# Reading a nanobody interface on peptidase M15A

The target is peptidase M15A from Desulfotignum, possibly a single domain of the protein. The site is a helical surface and its neighboring loops, and the binder is a nanobody with three binding loops, CDR1 to CDR3.

Target sequence: MTNSISINWADYFPYLQPHEFVCNCTQKCGLQNMTKEHMDRLYAARVFVDKEGVKFDIISGSRCGPWNQHEGGSFSSDHLTGEGTDIFVPGSRHRFLILEALMKAGFRRIGIGRTFLHAGSAGRNPQEVCWLY

Starting nanobody: QVQLQESGGGLEQPGGSLRLSCATSGVISDLDLIGWYRQAPGKQRELVATFTSGGTIAYADFVEGRFTISRDNAKNTVYLQMNGLRPEDTAVYYCHAVEVRFGRPALSRYWGQGTQVTVSS

Predicted complex (target, then binder):
Amino acid sequence: MTNSISINWADYFPYLQPHEFVCNCTQKCGLQNMTKEHMDRLYAARVFVDKEGVKFDIISGSRCGPWNQHEGGSFSSDHLTGEGTDIFVPGSRHRFLILEALMKAGFRRIGIGRTFLHAGSAGRNPQEVCWLY
Amino acid sequence: QVQLQESGGGLEQPGGSLRLSCATSGVISDLDLIGWYRQAPGKQRELVATFTSGGTIAYADFVEGRFTISRDNAKNTVYLQMNGLRPEDTAVYYCHAVEVRFGRPALSRYWGQGTQVTVSS
């Protein structure tokens, strides 16, 4: 029985695969707790940019508590609950198209870094926010 | 709303062939993805093949060149040509489509009722 506990990754093939979202901690904890609502939005964004031929490289998905602290994340970070994803952004056109797709897909929490975008969907955190790192 | 109806399943011997069809109630070119999943008893559904939104085709690794997905947009029909069938291909095969809808929900998934493929051992 896999309802409500975990997602079926076949639903996101070929675009998004589970290994891309595993915690990056040095202990290799294996945490991958991505949620269905977050992944459905991310998938919609990914499908949109695929039509533009733009790469959509996942840098970070799930984070365990220690790794989140190591990365400077807040105690309420979207990444802790499988509701945060960082996507690599190598240039200005890439940034525009991924940002457009994330907003259209309904992400209401967007962080803008120099080389990445954070897509956040945790309802416990402030909504309709866009911040700089 | 898109309705999907599969046909063409049946019983085959190892090495045999089947051609599955999926009739859609909507325009195929309006769908972002359309393709085939399968589900064997006691297992999760797995993707077999799909047309992607970027205009390419993706196949699962286990297909190993044996199956070919194709479509006829004028007939709103998707096909799966299955050659070199093996007993492990025994499953219910489902037509599946994705439509990206910006908003809530961000996308819709459509499933047919499935068609049984059985490959004797």

All structures and binding outcomes here are computed, not measured. Numbering runs sequentially along each chain, without an antibody scheme. Mutations are always in the nanobody, and each variant is compared with the template, the best design so far.

## Alanine 58 to valine, leucine 107 to valine

Q: Should I expect these mutations to boost binding?

A: No, expect no real change. In CDR2, valine rests on target Pro14 as alanine does. In CDR3, the shorter Val107 keeps target Tyr43 and trades Asp40 for Ala44, apparently an even exchange. The template stays.

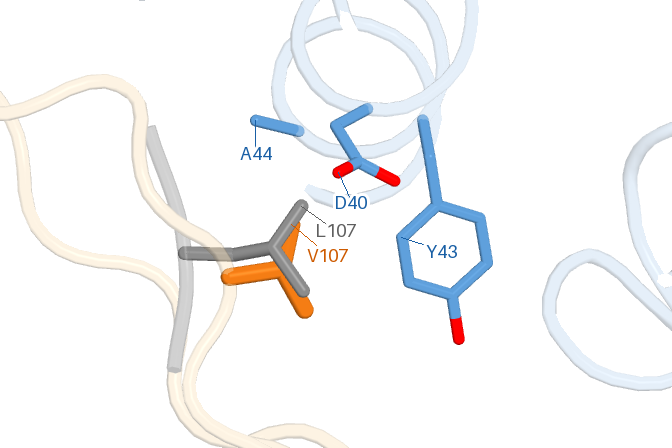
Leucine 107 to valine near target Asp40, Tyr43 and Ala44, with the old side chain gray, the new one orange and target residues blue. Each close-up shows one of several predicted models, with close polar atoms joined by dashes; the text follows the consensus of the predictions, so the two can differ.

## Phenylalanine 102 to tyrosine

Q: Imagine only this mutation is made. How does affinity compare?

A: Predicted affinity is comparable. The CDR3 ring still lies against target Phe48 and Lys104, though it leaves Ala105. The added hydroxyl finds no hydrogen-bond partner, and the template stays.

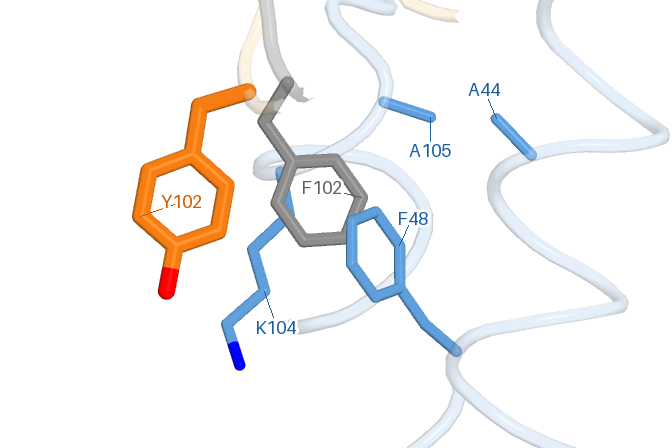
Phenylalanine 102 to tyrosine near target Phe48, Lys104 and Ala105.

## Threonine 56 to arginine, phenylalanine 102 to isoleucine, alanine 106 to proline

Q: True or false: this variant binds less well than the template.

A: False; it is predicted to bind better and becomes the template. Where threonine has no lasting contact, Arg56 in CDR2 forms a salt bridge with target Asp50. Ile102 keeps only target Lys104 of phenylalanine's partners, while its neighbor Gly103 gains a backbone hydrogen bond to that lysine. Pro106 adds target Asp40 to alanine's contact with Arg41, and may stiffen CDR3. No mutation can take the credit alone.

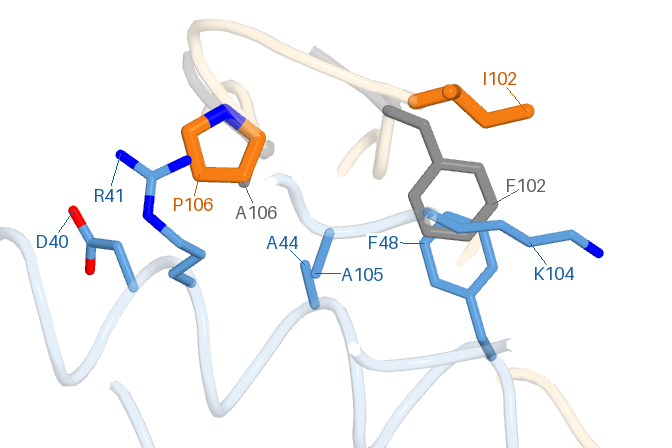
Alanine 106 to proline and phenylalanine 102 to isoleucine near target Asp40, Arg41, Phe48 and Lys104.

## Valine 98 to alanine, leucine 107 to glycine, arginine 109 to lysine

Q: Is a boost in binding likely here?

A: No, expect a steep decline, so the template stays. In its CDR3, Val98 grazes target Tyr43, Leu107 covers Asp40 and Tyr43, and Arg109 hydrogen-bonds to the Asp11 backbone. The variant cannot be placed reliably on the target, so its contacts are unknown. Stripping nonpolar bulk from around Tyr43 is one possible cause.

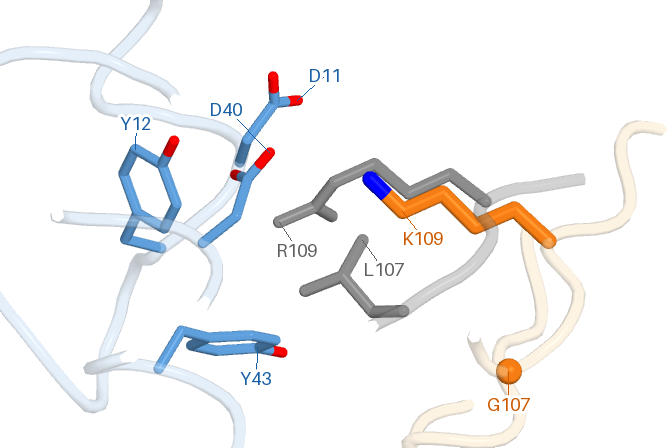
Arginine 109 to lysine and leucine 107 to glycine, with target Asp11, Asp40 and Tyr43.

## Glycine 54 to leucine, alanine 58 to valine

Q: Picture the template with just these mutations. Where does its affinity stand?

A: It is roughly unchanged in the model. Position 54 in CDR2 gives up a backbone hydrogen bond to target Asp50 and leans on Lys51 instead, perhaps offsetting the loss. Val58 again keeps target Pro14. Neither mutation is carried forward.

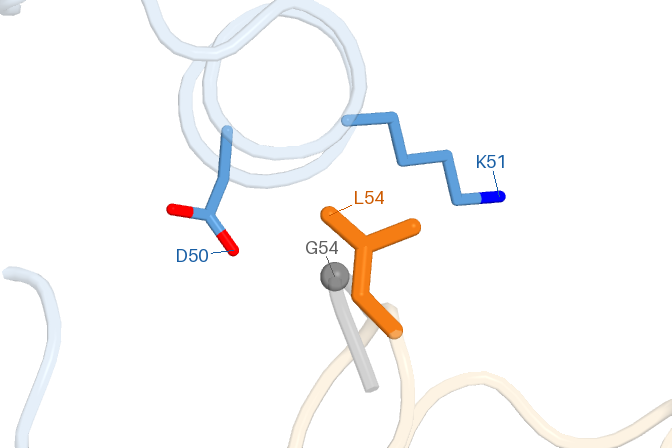
Glycine 54 to leucine near target Asp50 and Lys51.

## Leucine 33 to tyrosine

Q: True or false: this mutation weakens binding.

A: True, predicted binding falls, and the template stays. Leucine in CDR1 nestles against target Tyr15 and Tyr43, whereas tyrosine only brushes Ala10, Phe13 and Tyr43. The rigid ring seems to fit poorly, and new hydrogen bonds from binder Tyr37 to target Asp11 do not compensate.

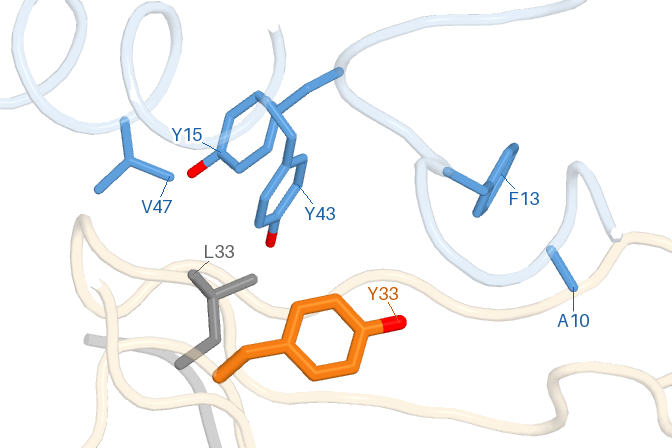
Leucine 33 to tyrosine near target Ala10, Phe13, Tyr15 and Tyr43.

## Leucine 33 to arginine

Q: Should I expect this mutation to improve binding?

A: Yes, a boost is predicted, and this becomes the template. Arginine gives up target Tyr15 but still lies against Tyr43, and it hydrogen-bonds to Tyr43 and the backbones of Ala10 and Phe13. Its flexible stem and several hydrogen-bond donors probably let it reach backbone oxygens that leucine cannot use.

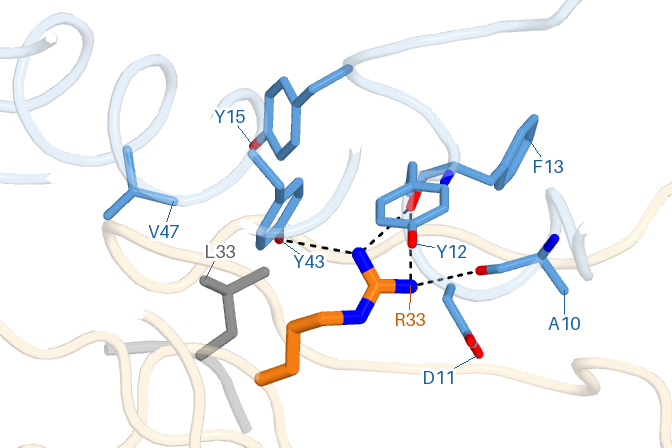
Leucine 33 to arginine near target Ala10, Phe13, Tyr15 and Tyr43.

## Arginine 33 to glycine, glycine 103 to alanine, arginine 109 to glutamine

Q: Suppose these are the only differences. How does affinity compare?

A: Predicted affinity is far lower, so the template stays. Gly33 loses all of arginine's contacts, and Ala103 loses the backbone bond to target Lys104. Neutral Gln109 cannot keep the salt bridges that Arg109 now makes with target Asp11 and Asp40. Any of these losses could contribute.

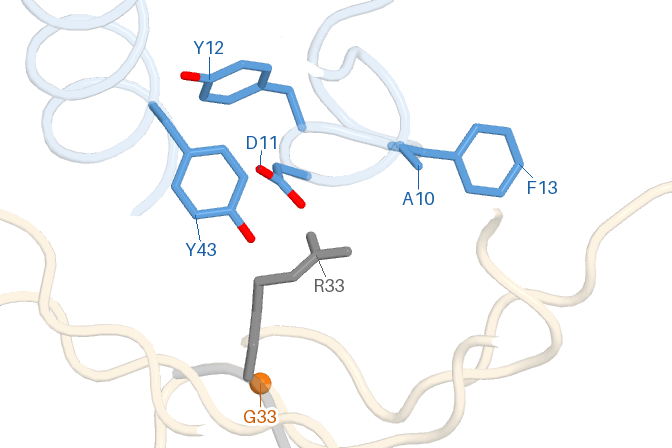
Arginine 33 to glycine near target Ala10, Phe13 and Tyr43.

## Arginine 33 to tryptophan, arginine 56 to tyrosine, isoleucine 102 to glutamine

Q: True or false: this variant no longer matches the template's binding.

A: True, by a wide predicted margin, and the template stays. Trp33 retains only the bond to the target Phe13 backbone. Tyr56 loses the salt bridge to target Asp50, and polar Gln102 keeps Lys104 but leaves Phe48, which isoleucine touches in this template. Their separate costs are unknown.

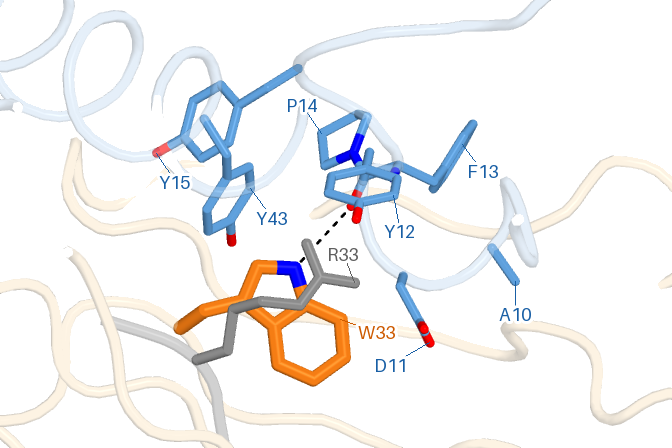
Arginine 33 to tryptophan near target Ala10, Phe13 and Tyr43.

## Serine 53 to valine, arginine 104 to aspartate

Q: Should I look for stronger binding from this pair?

A: Yes, a gain is predicted, and the template takes both mutations. Serine in CDR2 only skims the target, while valine settles against Tyr15, Val47 and Asp50. In CDR3, Arg104 sits near the positive target Arg41 and Arg108, whereas aspartate forms a salt bridge with Arg41. Better filling and relief of repulsion may both help.

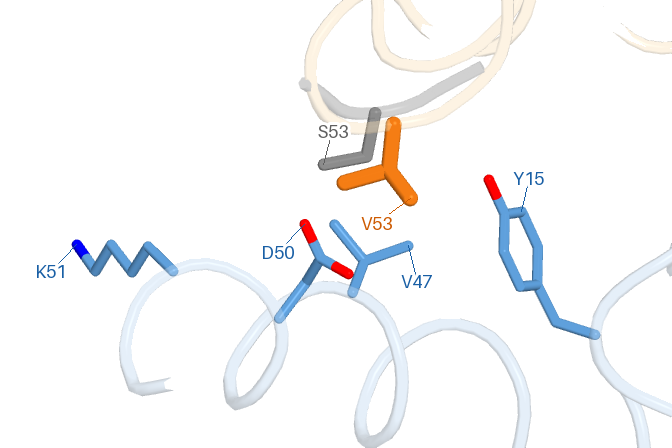
Serine 53 to valine near target Tyr15, Val47, Asp50 and Lys51.

## Arginine 33 to histidine, valine 53 to arginine, proline 106 to methionine

Q: Imagine these mutations on the template. What happens to affinity?

A: It drops sharply in the prediction, and the template stays. The shorter His33 bonds to target Tyr43 but misses both backbone partners. Arg53 keeps only target Val47, and Met106 trades target Asp40 for Ala105. The blame cannot be divided.

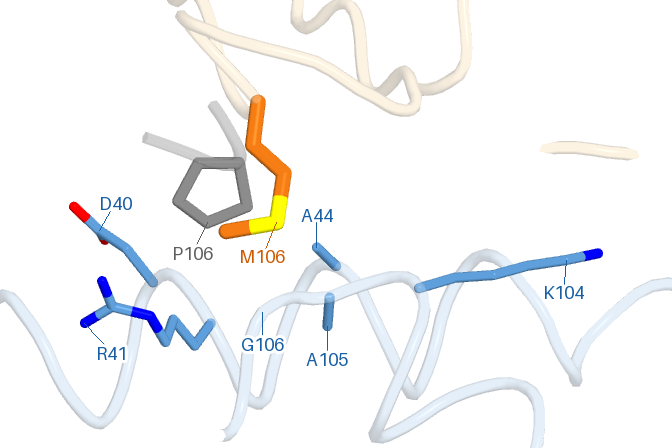
Proline 106 to methionine near target Asp40, Arg41, Ala44 and Ala105.

## Aspartate 104 to glutamate

Q: True or false: this mutation costs binding strength.

A: False; it is predicted to bind about as well. Glutamate preserves the salt bridge to target Arg41, suggesting that charge matters more than length here. The template keeps aspartate.

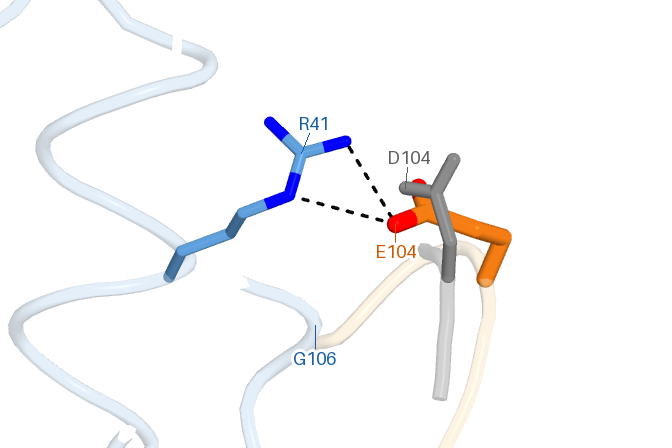
Aspartate 104 to glutamate near target Arg41.

## Arginine 33 to tyrosine, valine 100 to isoleucine, proline 106 to glutamine

Q: Can I expect these mutations to boost binding?

A: No, expect a large decline; the template stays. Tyr33 keeps the target Phe13 bond and still touches Tyr43, but loses the hydrogen bonds to Ala10 and Tyr43. Gln106 loses proline's hold on target Asp40, Arg41 and Ala44. Ile100 retains valine's partners, making the other two mutations likelier causes.

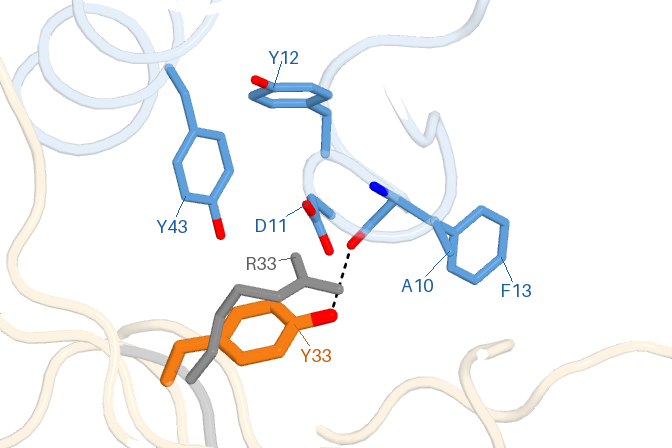
Arginine 33 to tyrosine near target Ala10, Phe13 and Tyr43.

## Valine 100 to tyrosine

Q: If only this residue differs, how does affinity compare?

A: Predicted affinity is much lower, and the template stays. Valine in CDR3 sits on target Ala44, Val47 and Phe48, while tyrosine trades Phe48 for Tyr43. Binder Arg33 stops resting against Tyr43, and binder Ile102 leaves Phe48. The ring is probably too bulky for this nonpolar patch and unsettles its neighbors.

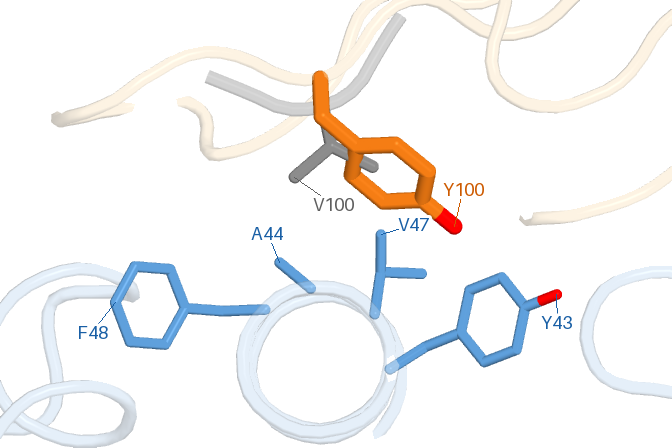
Valine 100 to tyrosine near target Tyr43, Ala44, Val47 and Phe48.

## Arginine 33 to histidine, valine 100 to arginine, arginine 109 to histidine

Q: True or false: this variant binds less well than the template.

A: True, predicted binding is far weaker, and the template stays. No trustworthy bound arrangement emerges, so explanations are tentative. The mutations replace Arg33 with its hydrogen-bond network and Arg109 with its salt bridges, and put a charge where valine meets a nonpolar patch.

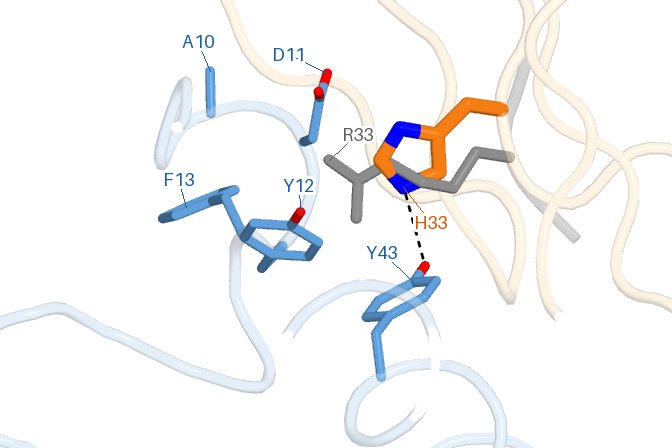
Arginine 33 to histidine, with target Ala10, Phe13 and Tyr43.

## The resulting nanobody

The best design is the template completed by serine 53 to valine and arginine 104 to aspartate, which also carries Arg33, Arg56, Ile102 and Pro106. It is predicted to bind far better than the start, with a confidently modelled interface.

Final sequence: QVQLQESGGGLEQPGGSLRLSCATSGVISDLDRIGWYRQAPGKQRELVATFTVGGRIAYADFVEGRFTISRDNAKNTVYLQMNGLRPEDTAVYYCHAVEVRIGDPPLSRYWGQGTQVTVSS

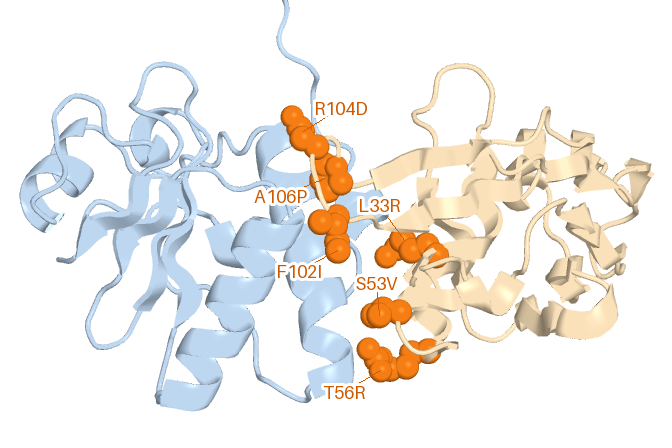
The whole final complex, with the target pale blue, the binder pale orange and side chains that differ from the start as orange spheres.

## What this target wants

The predictions favor arginine at binder position 33, bonding to target Tyr43 and the Ala10 and Phe13 backbones. They also favor a compact nonpolar residue at 100, over target Ala44, Val47 and Phe48. Single mutations support both preferences.

Evidence from combined mutations favors matched charges: binder Arg56 with target Asp50, Arg109 with Asp11 and Asp40, and either acidic residue at 104 with Arg41. The modelled interface also uses binder Val53, Ile102, Pro106 and Leu107 for nonpolar contact and Gly103 for a backbone bond. Binder framework residues Tyr37, Arg45 and Leu47 hold the target's N-terminal stretch.

Modest swaps at binder positions 54, 58, 102 and 107 appear tolerated. The predictions argue against replacing Arg33 or putting a large ring at 100 and, less certainly, against removing the salt bridges or the nonpolar bulk around target Tyr43.